The target was a phosphoesterase from Bacillota.

Target sequence: MRILVVSDTHGDVYSLQQAVLQQPKAEVIIHLGDGASEASDLKFQYPNKAVLQVRGNCDWGNSLPIFGIQTIEGKRFFFTHGHAYHAKSGMLSLVMAARENHADVLLFGHTHLAVTDYENGLYIMNPGTLSGSGCGRKTYGIVDITPAGIVTNIMNLR

Starting antibody Fv, with heavy chain (HC) and light chain (LC) each numbered sequentially: VH: QVQLVQSGAEVKKPGSSVKVSCKASGGSFDSYTIIWVRQAPGQGLEWMGRIIPSVGNTNYAQKFQGRVTITADKSTTTAYMELSSLRSEDTAVYYCARGLDNDIFSAIADWGQGTLVTVSS VL: DIQMTQSPSTLSASVGDRVTITCRASQSISNYLAWYQQKPGKAPKLLIYKASTLQSGVPSRFSGSGSGTEFTLTISSLQPDDFATYYCQQYRRTPWTFGQGTKLEIK

Here is the predicted structure of the unmutated complex.
Amino acid sequence: MRILVVSDTHGDVYSLQQAVLQQPKAEVIIHLGDGASEASDLKFQYPNKAVLQVRGNCDWGNSLPIFGIQTIEGKRFFFTHGHAYHAKSGMLSLVMAARENHADVLLFGHTHLAVTDYENGLYIMNPGTLSGSGCGRKTYGIVDITPAGIVTNIMNLR
Amino acid sequence: QVQLVQSGAEVKKPGSSVKVSCKASGGSFDSYTIIWVRQAPGQGLEWMGRIIPSVGNTNYAQKFQGRVTITADKSTTTAYMELSSLRSEDTAVYYCARGLDNDIFSAIADWGQGTLVTVSS
Amino acid sequence: DIQMTQSPSTLSASVGDRVTITCRASQSISNYLAWYQQKPGKAPKLLIYKASTLQSGVPSRFSGSGSGTEFTLTISSLQPDDFATYYCQQYRRTPWTFGQGTKLEIK
């Protein structure tokens, strides 16, 4: 199972669509916030994909949750934008929240800094940003769930 | 043990809409997928769509896209399916169901009793 | 959409018989295949998930096998309670799709 992880699209519909087109085998798309409108449109464009969304700090006037907890192919995902957990000030609150929820995978955004990490049974990823304004490279994440375990990768949009 | 109790049978005119409720009791509601399946008289099972209540995500079968709305109210542990622009072909038993576990790729385990919706002029 | 085709559409058998129902997917679904039993006027009941895993409370005379595109449900010794309609269903990709059903009738 391939999961496409995107964040902080900030209205860049084209970059989001390109990320999805580059990963046609991804059956789940997780959007970590700051792009609620373009992320919501994906469910109409790709009715055969599961599109999971959480609320970012720039997503005003919607009913999206601050975090999600969902099992996907036997792996428990904790995913959030990260602003409610002070992600720009460090990882402690995020990692604690993920472990309290028995997560196998922590996904967060907000910082626009792509990272993958592994800590004591917890896979950690920030996919970076797909925003076209004020940012360096546009990136997204891939989580592959295999019989051998979890594989995480950061991809450059091209 | 999860129990799903659906609203009662309805008779509807063509062009109207129907909203079927599905009350869940027992077990967790938030992270489990709620599924809607219908069965026309003498016919097989047809998947209509699903909702993941924890994140509010929905998927619909393309056949029902634009006519079906699936919602969930976590505070009452109740799911709803609304089907609009009813036709005689929409006469069926409508089932709500829940996944076996909290995986989004989960088999359907717990079924409601079904709600007969009859569309006649 | 992934089309599920069951065979046969109707099966006549006697108590004590071994029966086999097959299900074919139009594209690979790995092992994301479930089997359901349905009796007239009742909701379907889950028998088997992940192609071969028996649901809790289901008699051991029921078994499932297969992966990819071809799957079988076997009842090793048919009991009176087993006369019903059986459906396969894939849950790998939305829309989740059912086979057309196999009606198992008393001979």
């Amino acid at each position: 199972m391939r999961i496409l992880v995107v964040s902080d699209t900030h209205g860049d519909v084209y970059s989001l669509q390109q990320a999805v087109l580059q990963q046609p085998k991804a059956e789940v798309i997780i959007h970590l916030g700051d792009g609620a409108s373009e992320a919501s449109d994906l469910k109409f464009q790709y009715p055969n994909k599961a599109v999971l969304q959480v609320r970012g700090n720039c997503d005003w006037g919607n009913s999206l949750p601050i975090f999600g907890i969902q099992t996907i192919e036997g792996k428990r995902f904790f995913f959030t934008h990260g602003h409610a957990y002070h992600a720009k000030s460090g990882m402690l609150s995020l990692v604690m929240a993920a472990r309290e929820n028995h997560a196998d995978v922590l996904l967060f955004g907000h910082t626009h800094l792509a990272v993958t990490d592994y800590e004591n049974g917890l896979y950690i990823m920030n996919p970076g940003t797909l925003s076209g304004s004020g940012c360096g490279r546009k990136t997204y994440g891939i989580v592959d769930i295999t019989p051998a375990g979890i594989v995480t990768n950061i991809m450059n949009l091209r | 043990q999860v129990q799903l109790v659906q609203s009662g049978a309805e008779v509807k005119k063509p062009g109207s809409s129907v909203k079927v409720s599905c009350k869940a009791s027992g077990g967790s509601f938030d992270s489990y997928t709620i599924i809607w399946v219908r069965q026309a008289p003498g016919q097989g099972l047809e998947w209509m769509g699903r909702i993941i209540p924890s994140v509010g995500n929905t998927n619909y079968a393309q056949k029902f896209q634009g006519r079906v709305t699936i919602t969930a109210d976590k505070s009452t542990t109740t799911a709803y399916m609304e089907l609009s622009s009813l036709r005689s072909e929409d006469t069926a038993v409508y089932y709500c169901a829940r996944g076996l576990d909290n995986d989004i790729f989960s088999a359907i385990a717990d079924w409601g009793q079904g709600t007969l919706v009859t569309v006649s002029s | 959409d992934i089309q599920m085709t069951q065979s046969p559409s109707t099966l006549s058998a006697s108590v004590g018989d071994r029966v086999t129902i097959t299900c074919r997917a139009s594209q690979s679904i790995s092992n994301y295949l479930a089997w359901y039993q349905q009796k007239p006027g009742k909701a379907p009941k889950l028998l088997i998930y992940k192609a071969s895993t028996l649901q809790s409370g289901v008699p051991s005379r029921f078994s499932g096998s297969g992966s990819g595109t071809e799957f079988t449900l076997t009842i090793s010794s048919l009991q009176p309670d087993d006369f019903a309609t059986y459906y396969c269903q894939q849950y790998r990709r939305t829309p989740w799709t059912f086979g057309q059903g196999t009606k198992l009738e008393i001979k």

All structures and binding effects here were computed, and none was tested experimentally.

In trial 1, HC I52P and N57L pushed predicted binding downward. HC Asn57 in CDR-H2 had hydrogen-bonded to the target's Val51 backbone and rested against Val51 and Leu52. Leucine, whose side chain cannot hydrogen-bond, met target Lys43 instead. That lost bond may explain the decline, though proline could also have strained the loop at the marginally engaged position 52.

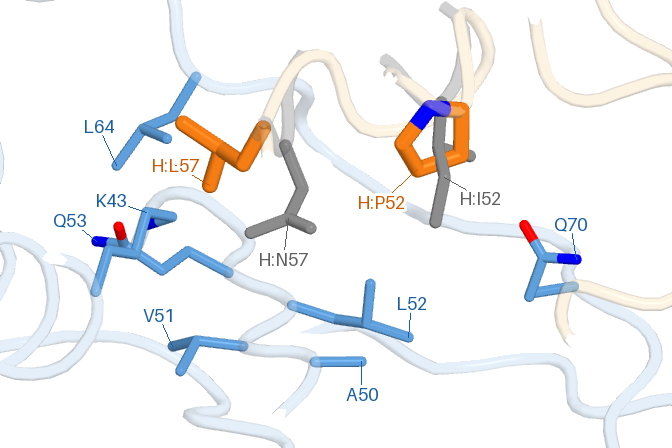
HC I52P and N57L near target Lys43, Val51 and Leu52, with old side chains gray, new ones orange and target residues blue. Dashes in these pictures mark polar contacts in a single prediction; some don't hold up in repeat predictions, and the text doesn't count them.

Under HC I104L, in trial 2, predicted binding improved. Like isoleucine, this CDR-H3 leucine lay against target Gln70 and Ile72 and formed a backbone-to-backbone hydrogen bond with Thr71, but it also reached Val28. Branching farther from the backbone probably suited this largely nonpolar patch of strands. The variant became the current lead.

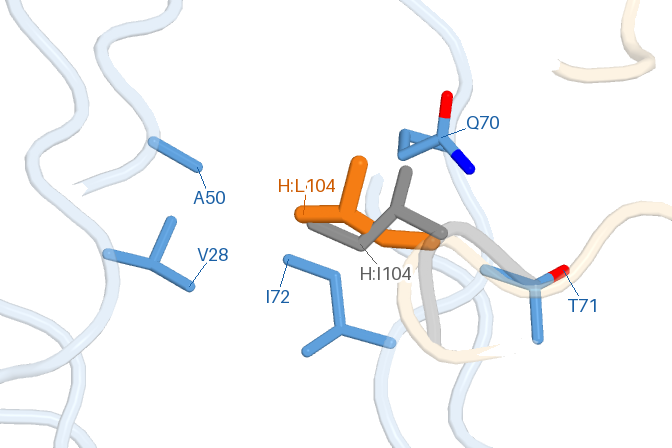
HC I104L with target Val28, Gln70, Thr71 and Ile72.

Trial 3 assessed HC S54T with L104R, and the modeled binder fell far below the current lead. No reliable bound structure emerged. HC Ser54 had only grazed target Ile69, so the likelier cause was a charged arginine beside target Val28 and Ile72, though neither mutation was tested alone.

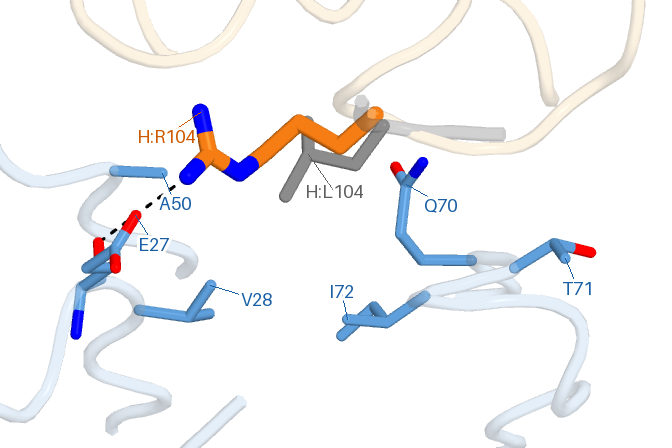
HC L104R with target Glu27, Val28 and Ile72.

Incorporating LC Y32K and T94S in trial 4 boosted predicted affinity. In CDR-L1, lysine replaced tyrosine's hydrogen bond and packing with a salt bridge to target Glu73, while LC Arg92 lost its own bridge to that residue. In CDR-L3, Ser94 stayed against target Asn48 but lacked threonine's hydrogen bonds to the Pro47 and Asn48 backbones. The new charge pairing may have helped, but the mutations' contributions could not be separated. Both were carried forward.

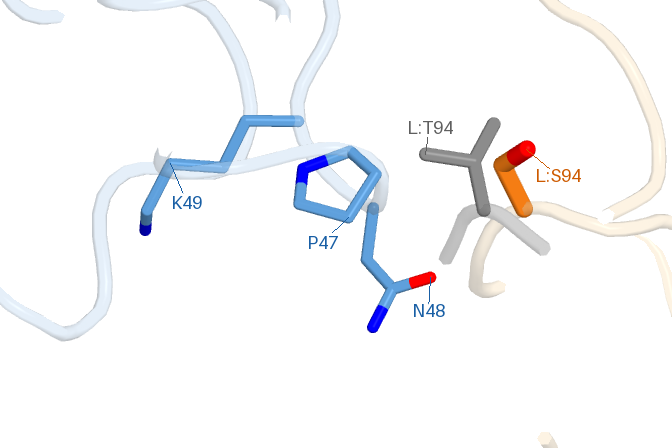
LC T94S with target Pro47, Asn48 and Lys49.

After HC R50H and V55Q in trial 5, computed affinity held roughly steady. Position 50 lost only a faint contact with target Ala50. Position 55 exchanged nonpolar contact with target Pro65 and Phe79 for hydrogen bonds to Gln70 and the Ile69 backbone, while HC Ser54 lost its bond to that backbone. Gains and losses may have canceled, and the current lead stayed.

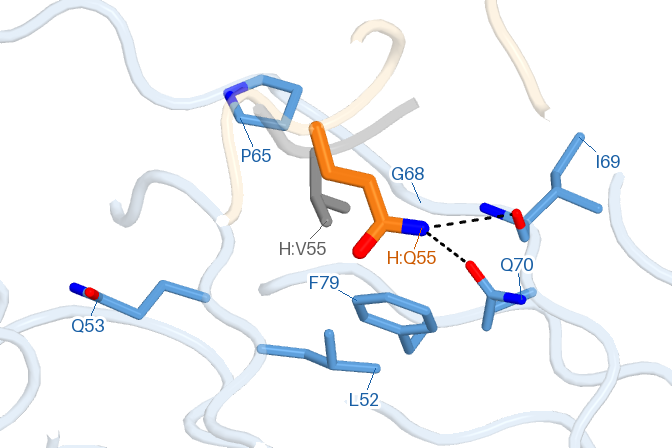
HC V55Q with target Pro65, Ile69, Gln70 and Phe79.

For trial 6, the prediction was that HC N102L and D103H greatly weakened binding. The complex could not be modeled with confidence. HC Asn102 had bonded to target Gln70 through its backbone, which leucine could in principle retain. HC Asp103 had nestled against target Thr71, Ile72 and Glu73 and hydrogen-bonded to the Glu73 and Gly74 backbones, an arrangement that histidine might not reproduce.

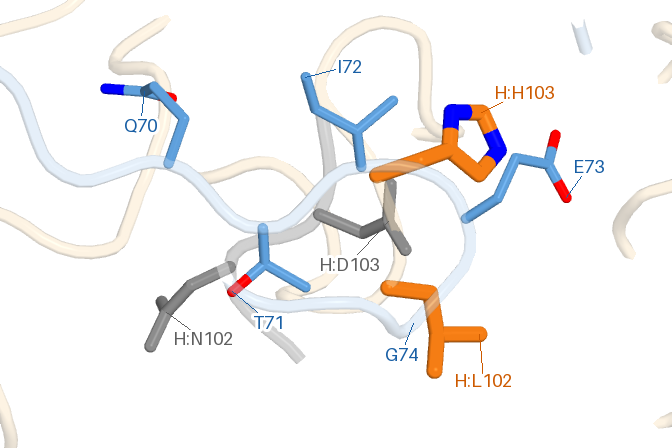
HC N102L and D103H along target Gln70 to Gly74.

In trial 7, HC D103Y and L104H drove predicted binding sharply downward, again without a dependable structure. Tyrosine removed a small carboxylate suited to accepting backbone hydrogen bonds, and histidine placed a polar ring where leucine had met target Ile72. Either could have disrupted CDR-H3's hold.

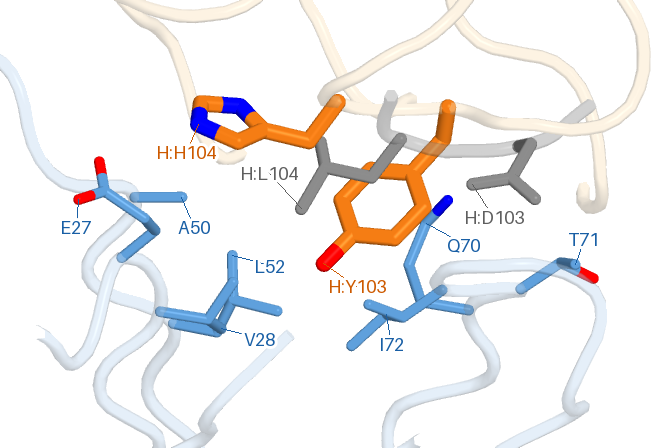
HC D103Y and L104H, laid onto the earlier design's pose, with target Val28, Gln70, Thr71 and Ile72.

Under HC D101E, in trial 8, predicted binding was essentially preserved. Aspartate had merely brushed target Thr71, and glutamate found no lasting partner. This CDR-H3 position seemed peripheral, and the mutation was not kept.

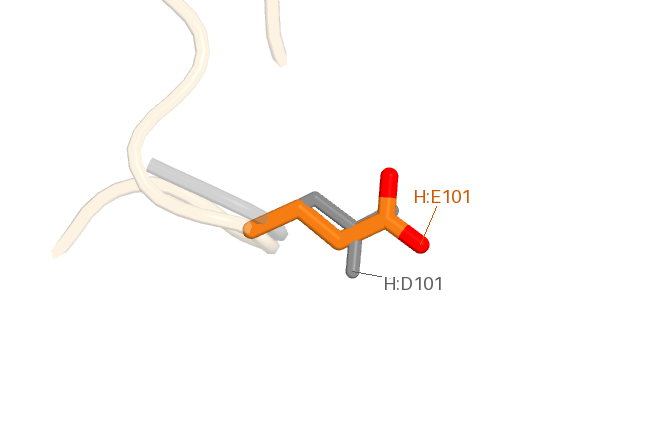
HC D101E, with no target residue near enough to draw.

Trial 9 assessed HC L104H with LC P95L, and the modeled binder badly underperformed the current lead. HC His104 kept the backbone bond to target Thr71 but left Gln70 and Ile72 for Ala50, and HC Asn102 lost its bond to Gln70. LC Leu95 made fuller contact than proline, touching target Pro47 and Asn48. Histidine probably fitted poorly, although removing proline may also have reshaped CDR-L3.

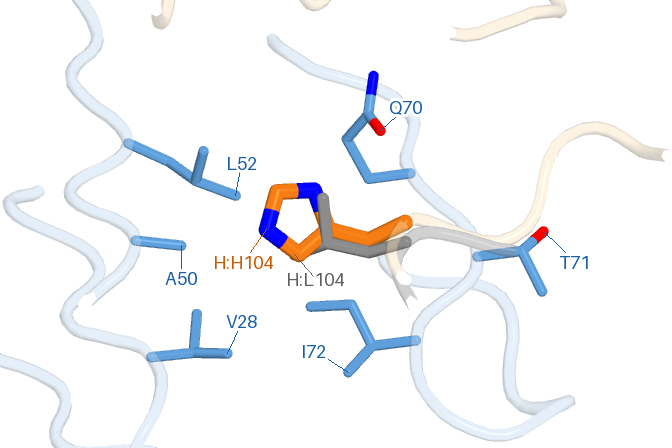
HC L104H with target Ala50, Gln70, Thr71 and Ile72.

Incorporating HC R50K and D103Y in trial 10 greatly reduced predicted affinity and left the binding mode unresolved. The lysine was a conservative change at a position that scarcely reached the target. Suspicion therefore fell on losing HC Asp103 and its bonds to the target's Glu73 and Gly74 backbones.

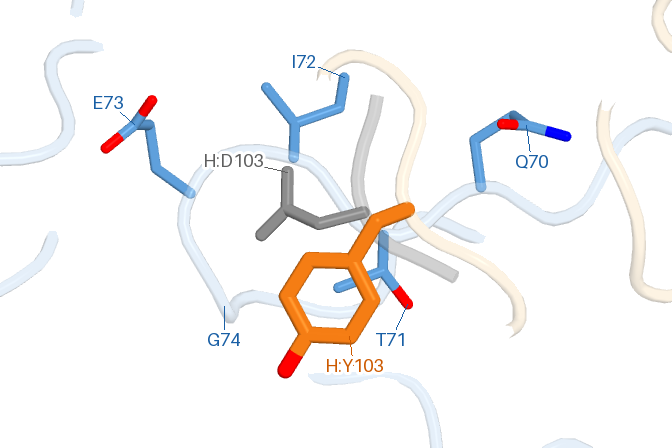
HC D103Y with target Thr71, Ile72, Glu73 and Gly74.

As a result of HC N102K in trial 11, computed affinity increased. Lysine kept the backbone bond to target Gln70 and added no contact of its own. Elsewhere, HC Leu104 regained target Val28, lost in trial 4, and framework HC Gln65 met target Phe44, while several CDR-H2 contacts faded. The contacts did not clearly explain the gain. This variant became the current lead.

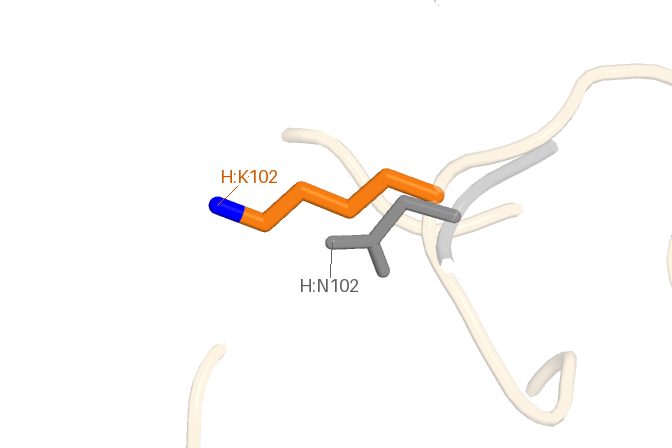
HC N102K, with no target residue within drawing range.

The expectation from trial 12 was that HC L104W and LC R93W weakened binding. HC Trp104 kept leucine's contacts and added target Ala50 and Leu52, but neighboring HC Phe105 lost target Val28. LC Trp93 lay against target Glu27 without arginine's salt bridge, which LC Arg92 took over. Crowding or the altered charge pairing may have outweighed the broader contact.

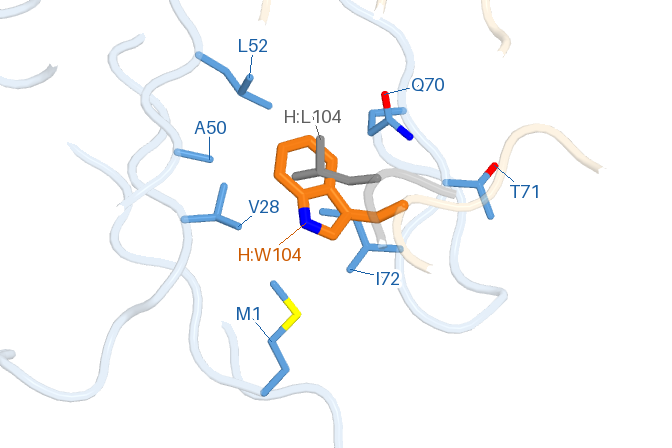
HC L104W with target Val28, Ala50, Leu52 and Ile72.

In trial 13, HC L104V pushed predicted binding downward. Valine retained the backbone bond to target Thr71 and contact with Gln70, but lost Val28 and Ile72. As the only mutation, it suggested that nonpolar character was insufficient without enough reach.

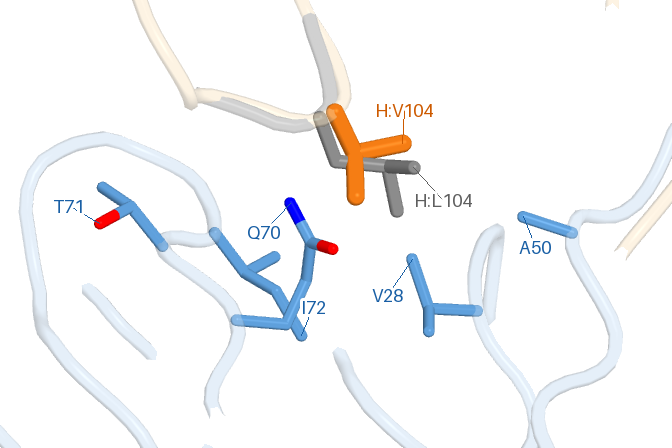
HC L104V with target Val28, Gln70 and Ile72.

Under HC N59L and LC R92N, in trial 14, predicted binding was impaired. HC Asn59 had hydrogen-bonded to the target's Pro47 backbone, whereas leucine only skimmed Pro47 and Lys49. LC Asn92 lost arginine's light contact with target Met1 and Glu27, and LC Ser94 lost a bond to target Asn48. The missing hydrogen bonds were a plausible cause, as was removing positive charge near Glu27.

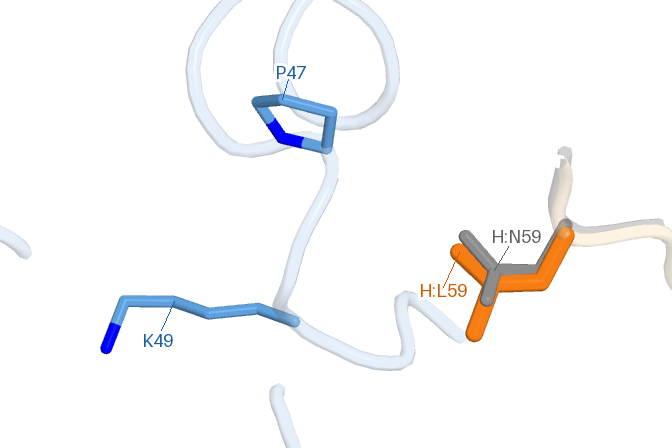
HC N59L with target Pro47 and Lys49.

Trial 15 assessed HC F105W with LC R92Y, and the modeled binder underperformed the current lead. Tryptophan kept phenylalanine's contacts with target Met1, Val28 and Ile72 and added Glu27, but HC Leu104 lost Val28. LC Tyr92 made no persistent contact. The larger ring may have crowded its neighbor, or the arginine's charge may have been missed.

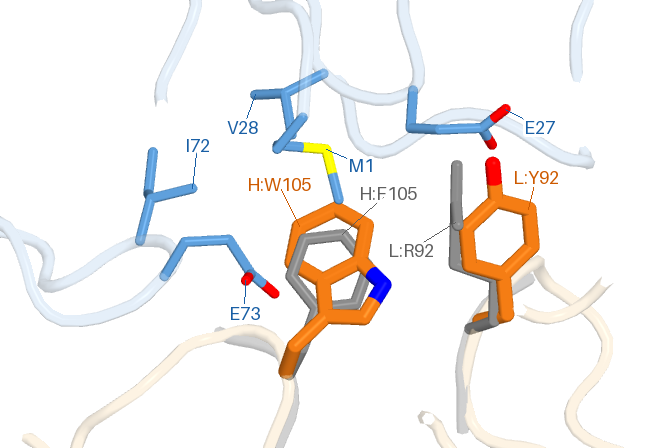
HC F105W and LC R92Y with target Met1, Glu27, Val28 and Ile72.

Incorporating HC V55L and G56D in trial 16 raised predicted affinity. In CDR-H2, valine had by then only grazed target Pro65 and Gly68, whereas the longer leucine settled against Gly68 and Phe79. Aspartate added a hydrogen bond to target Ser63 where glycine had had no stable partner. Either or both could have helped, and both were kept.

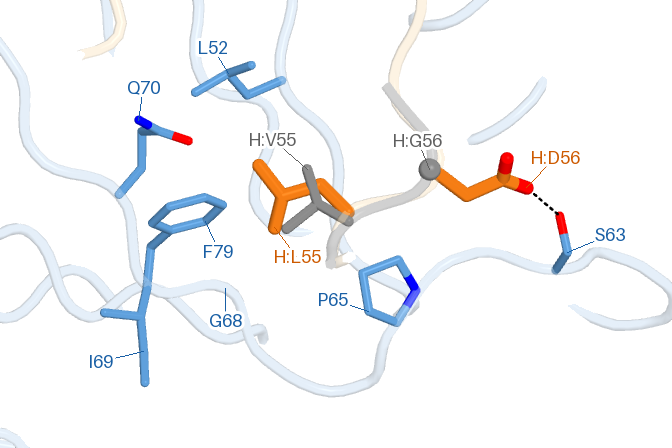
HC V55L and G56D with target Ser63, Gly68 and Phe79.

This variant was the best overall, predicted to bind far better than the starting antibody through a confidently modeled interface. It carried HC V55L, G56D, N102K and I104L, plus LC Y32K and T94S.

Final sequence: VH: QVQLVQSGAEVKKPGSSVKVSCKASGGSFDSYTIIWVRQAPGQGLEWMGRIIPSLDNTNYAQKFQGRVTITADKSTTTAYMELSSLRSEDTAVYYCARGLDKDLFSAIADWGQGTLVTVSS VL: DIQMTQSPSTLSASVGDRVTITCRASQSISNKLAWYQQKPGKAPKLLIYKASTLQSGVPSRFSGSGSGTEFTLTISSLQPDDFATYYCQQYRRSPWTFGQGTKLEIK

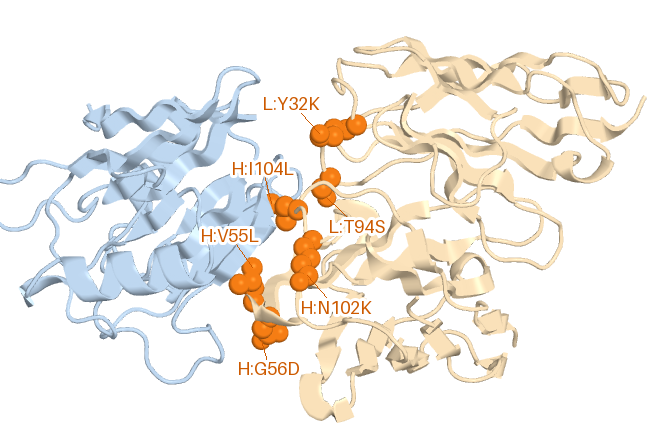
The final complex, with the target pale blue, the binder pale orange and mutated side chains as orange spheres.

The predictions favored a CDR-H3 laid along target Gln70 to Gly74. That meant aspartate at HC 103 for backbone hydrogen bonds, leucine at HC 104 and phenylalanine at HC 105 over target Val28 and Ile72, and, for unclear reasons, lysine at HC 102. In CDR-H2, they favored nonpolar HC Leu55 against target Phe79, HC Asp56 near target Ser63, and asparagines at HC 57 and 59 to bond with the target backbone. Positive LC Lys32 and Arg93 complemented target Glu73 and Glu27, with small LC Ser94 beside target Asn48.

The predictions argued against shortening HC 104 to valine. With less certainty, because these mutations came in pairs, they also disfavored rings at HC 103, charged or polar residues at HC 104, tryptophan at HC 104 or 105, leucine at HC 57 or 59, and removing the arginines at LC 92 and 93.